Scientist: The target is Mini-ribonuclease 3 from Eubacteriales.
Target sequence: MEACVSGWNQALHLKARDAGEYSPLALAYLGDAVYELAIREMVMNRGNVQVNKMHKQTAGLVKAQAQAGFYRLIEESLTEDEKAVYRRGRNAKSASMAKNATVHDYRMATGFEALIGYLYLTGQFARMAELLGEGLRKMGEIS
Starting binder sequence: MTEKEAYKIFKKLLKKAEAIYKYRILRTELQTMEKEDDILFVFDVFLKHKKNKSKSNEYDAQYFIVIDKDGNQTEAYLDIYKKYDN

The two are predicted to dock like this:
């Protein structure tokens, strides 16, 4: 993953920036994509099924309620710094929200995505993978 | 409904919130959010457990109330970030 991300930075002409320069909502914006990539890869790896079934499985794992549940499963394993990133994302002020979520689930999901985006941007890929694996095992999605 | 009216309802609800009796309120914050054609008044209550002897202003729990445009409480949660024994 480090080599792949380094290639992206060069190919896309990305500037090195401190993760602290990004707002919590910007971190969540990126973390949404990173988390979904991980989920889609896991779903695809389960077997050769129709794409509509892959979309349904993915949707069930990336929706706000599922992300809020994911965070609850891993929160005791977080460092104080990681919990702080989550709380900044959870408390970030968004002007609107999805109609199919509670405010509480939406905010928890935003905090979770901010944490994932932070770990990705700071190059903590092994830590990110560890937390994703823990949550998916506790959800019964992997062994 | 105005933010002042929402604060009035929130204060009454907060006074009845038994879940936070073990906590001292550090601060409260209000945010409005749009959800379809509804406007939600979202109140965050930042809490410090009475057993927390730290001099820091860091909160160790957070209470959360949502009031809709009609003045009804639609959500209430207590999120505990640091646990304390009896």
């Amino acid at each position: 993953m480090e080599a792949c991300v380094s290639g992206w930075n060069q190919a896309l002409h990305l500037k090195a920036r401190d993760a602290g320069e990004y707002s919590p909502l910007a971190l969540a914006y990126l973390g949404d994509a990173v988390y979904e990539l991980a989920i889609r890869e896991m779903v695809m790896n389960r077997g050769n099924v129709q794409v509509n079934k892959m979309h349904k499985q993915t949707a069930g794992l990336v929706k706000a309620q599922a992300q809020a549940g994911f965070y609850r499963l891993i929160e005791e394993s977080l460092t104080e710094d990681e919990k702080a990133v989550y709380r900044r994302g959870r408390n970030a002020k968004s002007a609107s929200m999805a109609k199919n979520a509670t405010v509480h689930d939406y905010r928890m999901a935003t905090g979770f995505e901010a944490l994932i985006g932070y770990l990705y941007l700071t190059g903590q890929f092994a830590r990110m993978a560890e937390l994703l694996g823990e949550g998916l095992r506790k959800m019964g999605e992997i062994s | 409904m105005t933010e002042k009216e929402a604060y009035k309802i929130f204060k009454k609800l907060l006074k009845k919130a038994e879940a936070i009796y073990k906590y001292r309120i550090l601060r409260t914050e209000l945010q409005t959010m749009e959800k379809e054609d509804d406007i939600l008044f979202v109140f965050d209550v930042f809490l410090k457990h009475k057993k927390n002897k730290s001099k820091s202003n860091e909160y160790d729990a957070q209470y959360f109330i949502v009031i809709d445009k009609d003045g009804n409480q639609t959500e209430a949660y207590l999120d505990i970030y640091k646990k304390y024994d009896n």
Every structure and verdict here is a model's computed opinion of the interface, not a laboratory measurement. The first variant is Asp44Asn + Glu75Lys. What do those binder residues do in the template?

Colleague: Asp44, on strand 2, forms salt bridges with the target's Arg90 and Arg107. Glu75, on strand 4, lies against Thr102 and Val103, and its side chain hydrogen-bonds to the backbone of Val103 and His104. The variant is much less likely to bind, by the model, so the template stays. The prediction gives no dependable placement for either new residue. A likely reason is lost negative charge facing a target surface rich in arginine.

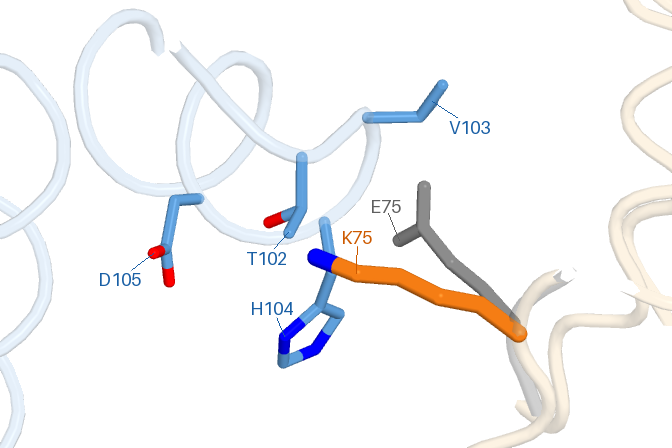
Close-up of Glu75Lys laid onto the earlier design's pose, with the old side chain gray, the new one orange and the target's Thr102, Val103 and His104 among the residues in blue. In every panel, a dashed line is a polar contact in that particular model; a bond that most other predictions lack is treated as absent in the text.

Scientist: Next is Glu29Asp + Asp44Glu + Tyr77Arg. What is at stake?

Colleague: Glu29, on strand 1, only grazes the target's Lys93. Asp44 holds its two arginines, and Tyr77, on strand 4, rests on His104. Predicted binding is essentially unchanged, and the template is kept. Glu44 retains both salt bridges, presumably because it carries the same charge. Arg77 still covers His104 but sits near the target's Arg72, a like charge.

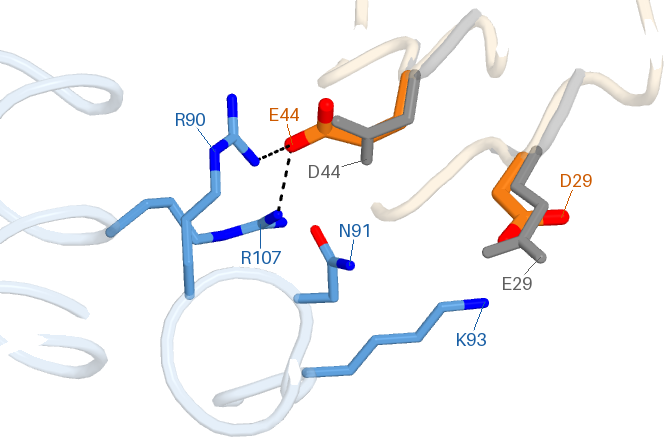
Close-up of Asp44Glu and Glu29Asp, with the target's Arg90, Asn91, Lys93 and Arg107.

Scientist: How about Gln31Met + Phe64Arg + Glu75Gln?

Colleague: Gln31, on strand 1, lies against Lys93 and hydrogen-bonds to Arg107 and the backbone of Ser94. Phe64, on strand 3, covers Val103, His104 and Arg107. Glu75 has the contacts already described. This variant is predicted to impair binding severely, so nothing carries forward. No reliable pose emerges, and the three effects can't be separated. Arg64 would put positive charge near the target's arginines, which may contribute.

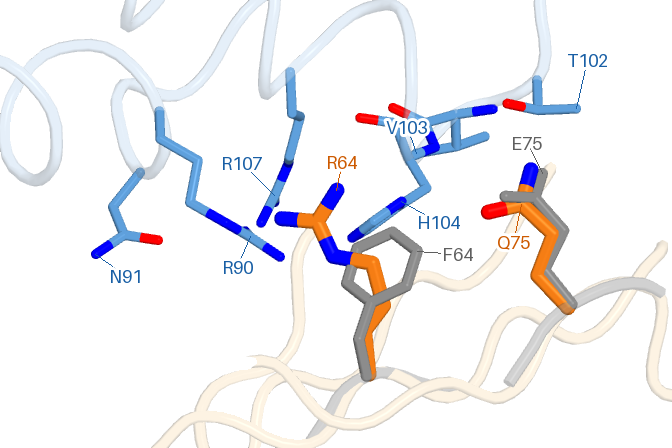
Close-up of Phe64Arg and Glu75Gln laid onto the earlier design's pose, with target residues including Arg90, Val103, His104 and Arg107.

Scientist: Gln31Met returns, now with Lys35Gln + Glu36Pro. What do the other two touch?

Colleague: Lys35, on strand 1, lies along Met97 and Lys99 and hydrogen-bonds to the backbone of Ala101. Glu36, in the loop that follows, rests on Lys99. The model sees no real difference in binding, and the template stands. Met31 still covers Lys93 without the old hydrogen bonds, Gln35 makes only light contact, and Pro36 has no lasting contact. Binder Gln62 gains a hydrogen bond to Arg90, which may offset some of the loss.

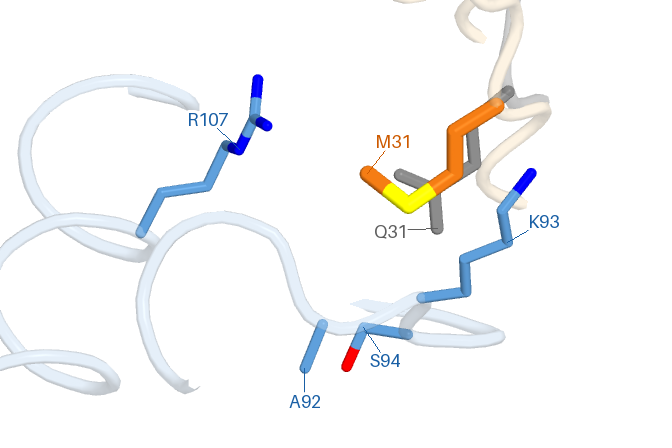
Close-up of Gln31Met, with the target's Ala92, Lys93, Ser94 and Arg107.

Scientist: Then Gln31Met + Thr32Val + Glu34Gln, all on strand 1?

Colleague: Thr32 has slight contact with Ser94 and Ala95, while Glu34 pairs backbone to backbone with Ala95 and Met97. This variant is more likely to bind, by the model, and all three replacements enter the template. Met31 now lies against both Lys93 and Arg107, Val32 changes little, and Gln34 keeps its backbone pairing while its side chain reaches Ser96. Removing Glu34's charge may suit this mostly uncharged stretch, but the gain belongs to the trio.

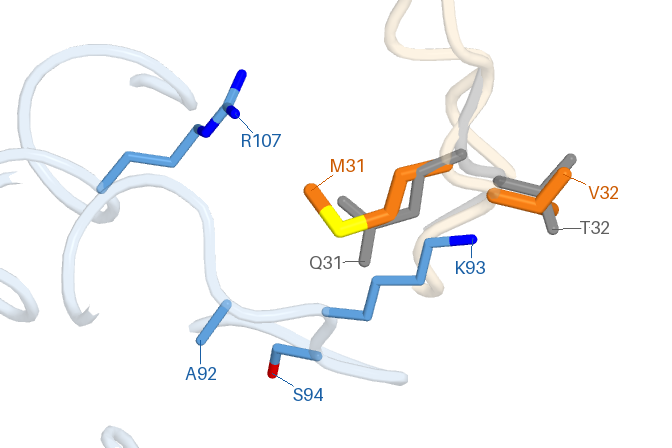
Close-up of Gln31Met and Thr32Val, with the target's Ala92, Lys93, Ser94 and Arg107.

Scientist: On that new template, what about Lys35Tyr + Leu40Ala + Glu75Met?

Colleague: Lys35 and Glu75 keep their earlier roles, and Leu40, on strand 2, lightly touches Met97 and Val103. Predicted binding drops sharply, and the template is unchanged. Tyr35 still covers Met97 and Lys99 but loses the hydrogen bond to Ala101. Met75 reaches only His104; a nonpolar side chain can't replace Glu75's hydrogen bonds, a probable part of the loss.

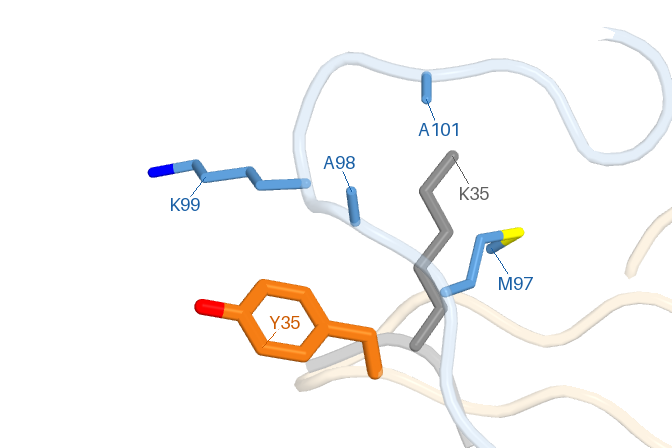
Close-up of Lys35Tyr, with the target's Met97, Ala98, Lys99 and Ala101.

Scientist: Met31Asp + Tyr59Asp adds two acids. What do they displace?

Colleague: Met31 covers Lys93 and Arg107. Tyr59, in a loop, lies on Arg87 and hydrogen-bonds to Asn91. The variant comes out about level with the template, which is retained. Asp31 forms a salt bridge with Arg107, while Asp59 finds no stable partner. One plausible reading is that the new charge pairing compensates for the lost tyrosine contacts.

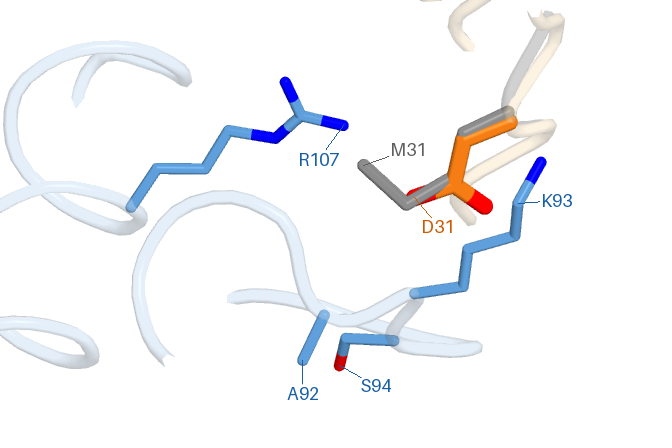
Close-up of Met31Asp, with the target's Ala92, Lys93, Ser94 and Arg107.

Scientist: And Lys35His + Leu40Phe + Val42Gly?

Colleague: Lys35 spans Met97, Lys99 and Ala101, Leu40 has its light contacts, and Val42, on strand 2, rests on Val103. The model rates this variant less likely to bind, so the template holds. His35 keeps only Lys99, and neither Phe40 nor Gly42 makes lasting contact. Glycine has no side chain to cover Val103, which may explain part of the decline.

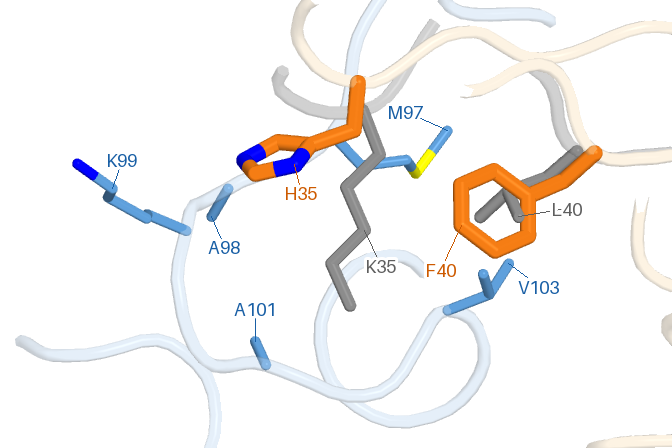
Close-up of Lys35His and Leu40Phe, with the target's Met97, Lys99, Ala101 and Val103 among the residues shown.

Scientist: Gln62Asn + Glu75His + Asp79Leu comes next. What are they replacing?

Colleague: Gln62, on strand 3, hydrogen-bonds to Arg90 and Asn91. Glu75 grips the Val103–His104 backbone. Asp79, on strand 4, forms a salt bridge with Arg90 and a hydrogen bond to His104. Binding is predicted to be far poorer, and none of these changes is kept. The model offers no trustworthy pose. Leucine cannot pair with Arg90 as aspartate does, a likely contributor.

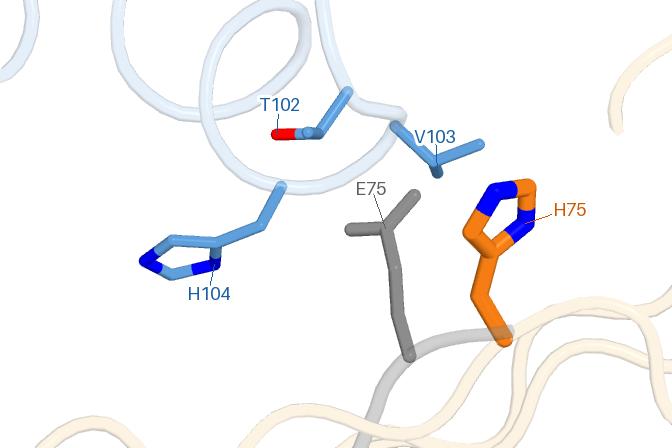
Close-up of Glu75His, with the target's Thr102, Val103 and His104.

Scientist: What happens with Val32Met + Glu75Lys + Tyr77Phe?

Colleague: Val32 only brushes Ser94 and Ala95, Glu75 has its usual hydrogen bonds, and Tyr77 covers His104. This variant is predicted to impair binding, though less drastically than the previous one, and the template remains. Phe77 still covers His104, whereas Lys75 has no steady contact. That points toward position 75, where the acid is gone, without proving it.

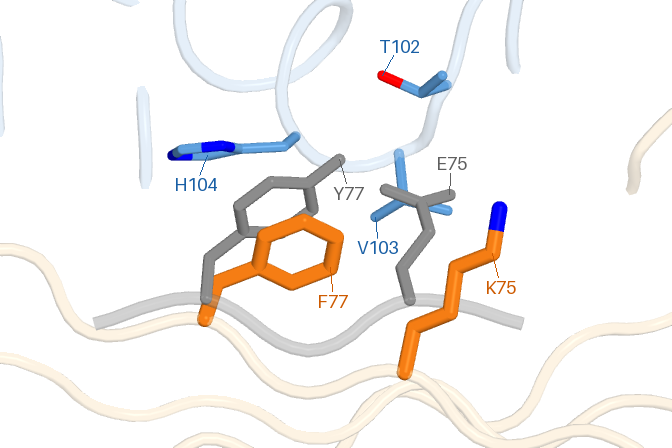
Close-up of Glu75Lys and Tyr77Phe, with the target's Thr102, Val103 and His104.

Scientist: Met33His + Glu75Phe + Tyr81Lys?

Colleague: Met33, on strand 1, sits against Met97 and Tyr106. Glu75 is as before, and Tyr81, in a loop, lies on Arg87 and hydrogen-bonds to Arg90. By the model, this one is much less likely to bind; the template stays. No firm pose is available. Lys81 would bring positive charge toward two arginines, and Phe75 lacks the polar group that glutamate offers.

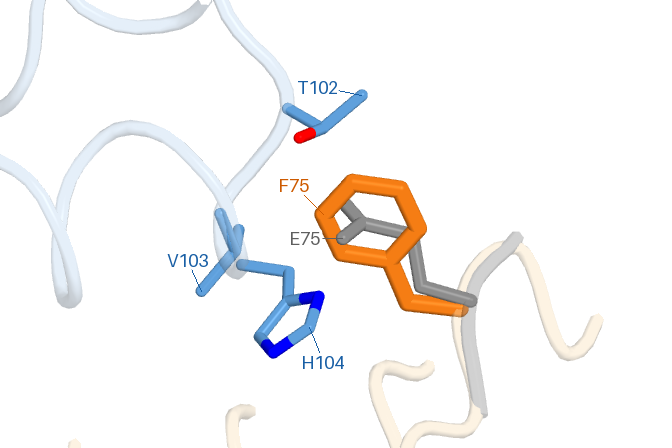
Close-up of Glu75Phe laid onto the earlier design's pose, with the target's Thr102, Val103 and His104.

Scientist: Asp44Glu and Tyr77Arg reappear, joined by Glu36Leu. What does each start from?

Colleague: In this template Glu36 forms a salt bridge with Lys99, Asp44 forms one with Arg107, and Tyr77 covers His104. Predicted binding falls steeply, so the template is untouched. Asp44Glu and Tyr77Arg were neutral together on the starting design, so suspicion falls on Glu36Leu, which removes a charge facing Lys99. The template has changed since, however, and no confident pose settles the matter.

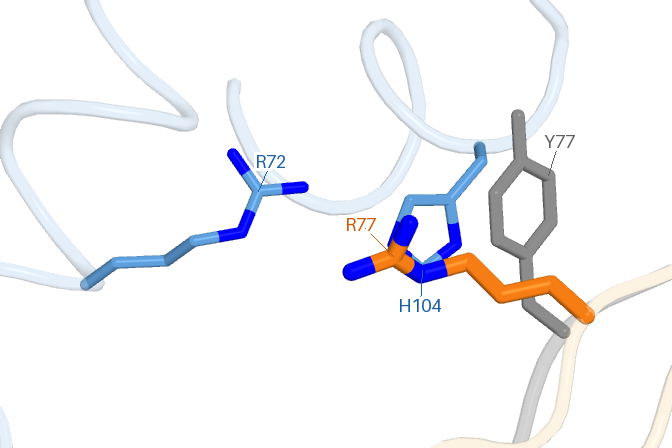
Close-up of Tyr77Arg, with the target's Arg72 and His104.

Scientist: Now Asp44Asn + Phe64Val + Asp79Arg.

Colleague: Asp44 pairs with Arg107, Phe64 covers Val103 and His104, and Asp79 pairs with Arg90. The model strongly disfavors the variant, and the template carries on. It gives no usable pose. Two acids disappear and an arginine arrives opposite Arg90, so charge repulsion is a reasonable suspect.

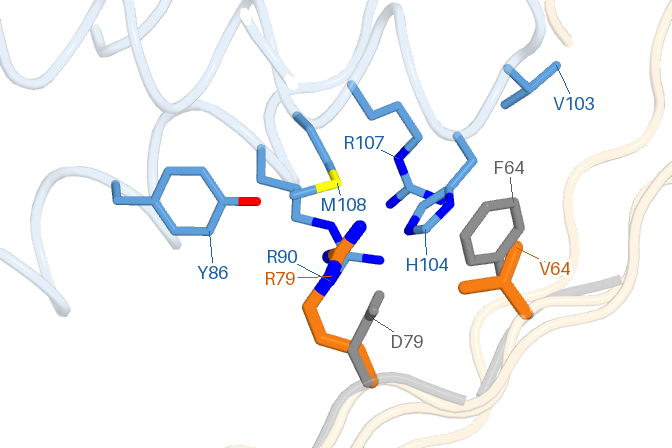
Close-up of Asp79Arg and Phe64Val laid onto the earlier design's pose, with target residues including Arg90, Val103, His104 and Arg107.

Scientist: And Val32Ile + Lys35Asn + Tyr77Gln?

Colleague: Val32 has its slight contacts, Lys35 reaches Met97, Lys99 and Ala101, and Tyr77 covers His104. The variant is less likely to bind, by the model, leaving the template in place. Ile32 behaves like valine and Gln77 still touches His104, but Asn35 reaches only Met97. Its shorter side chain is the plainest explanation.

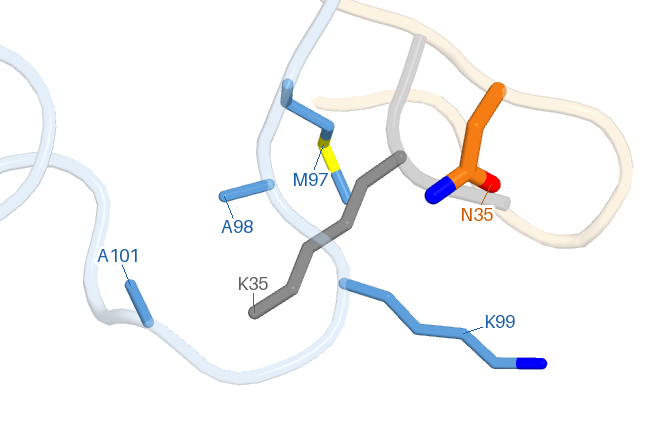
Close-up of Lys35Asn, with the target's Met97, Ala98, Lys99 and Ala101.

Scientist: What about Asp38Asn + Phe64Glu?

Colleague: Asp38, on strand 2, has no steady target contact; Phe64 covers Val103 and His104. This variant is predicted to improve binding greatly, and both replacements join the template. Glu64 forms salt bridges with Arg90 and Arg107 and still lies against His104. Asn38 touches nothing on the target, so the new acid is the likelier source of the gain, though the two were not tested apart.

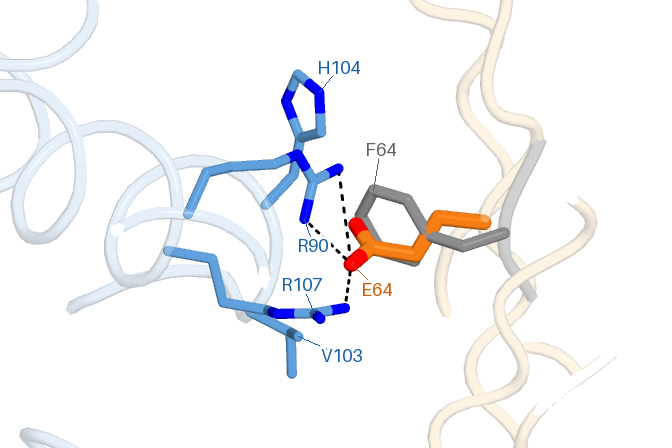
Close-up of Phe64Glu, with the target's Arg90, Val103, His104 and Arg107.

Scientist: On that template, Gln62Leu + Glu75Asp?

Colleague: Gln62 lies against Arg90 and hydrogen-bonds to Asn91, and Glu75 holds the Val103–His104 backbone. Binding is predicted to be weaker, so neither replacement is adopted. Leu62 still covers Arg90 but can't hydrogen-bond through its side chain. Asp75 keeps the charge yet makes no steady contact, probably because it is shorter.

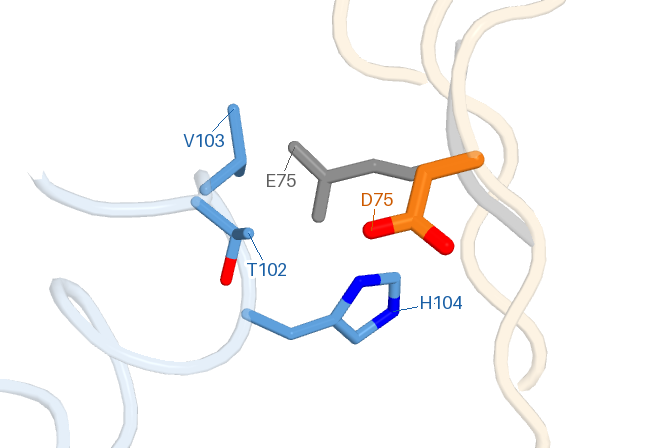
Close-up of Glu75Asp, with the target's Thr102, Val103 and His104.

Scientist: Which design stands best overall?

Colleague: The template with Gln31Met + Thr32Val + Glu34Gln + Asp38Asn + Phe64Glu. The model considers it much more likely to bind than the starting design.
Best binder sequence: MTEKEAYKIFKKLLKKAEAIYKYRILRTELMVMQKEDNILFVFDVFLKHKKNKSKSNEYDAQYEIVIDKDGNQTEAYLDIYKKYDN

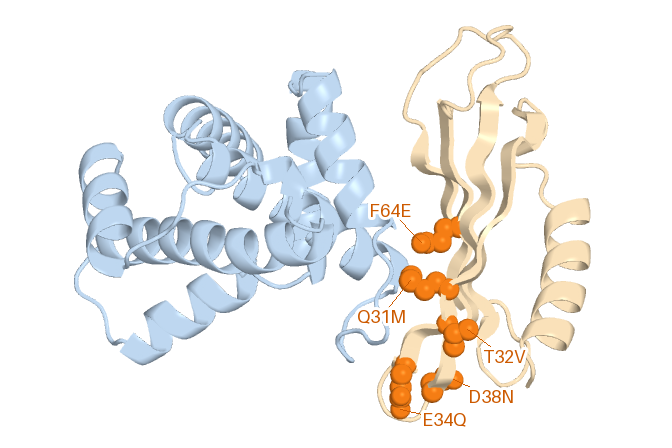
The whole complex, with the target pale blue, the binder pale orange and the side chains that differ from the start shown as orange spheres.

Scientist: So what does this target want from a binder?

Colleague: The predictions favor acids facing its arginines: Asp44 toward Arg107, Glu64 toward Arg90 and Arg107, and Asp79 toward Arg90. Glutamate at 44 was tolerated once; asparagine there, and arginine or a nonpolar residue at 64 or 79, appeared only in losing combinations.

Position 75 favors glutamate, with both its charge and its length. Lysine, glutamine, methionine, histidine, phenylalanine and aspartate all accompanied losses, though never alone.

At 35, a long, flexible polar side chain looks best: lysine, or possibly glutamine. Tyrosine, histidine and asparagine came with losses. Position 31 is more forgiving, since methionine and aspartate both work in the model. Met33 and Val42 supply nonpolar cover for Met97, Tyr106 and Val103, and Gln62 adds polar contact with Asn91; their replacements fared poorly, but always in company.

Above all, avoid placing new positive charge against the arginine-rich face, or trading Glu75 for something shorter or uncharged.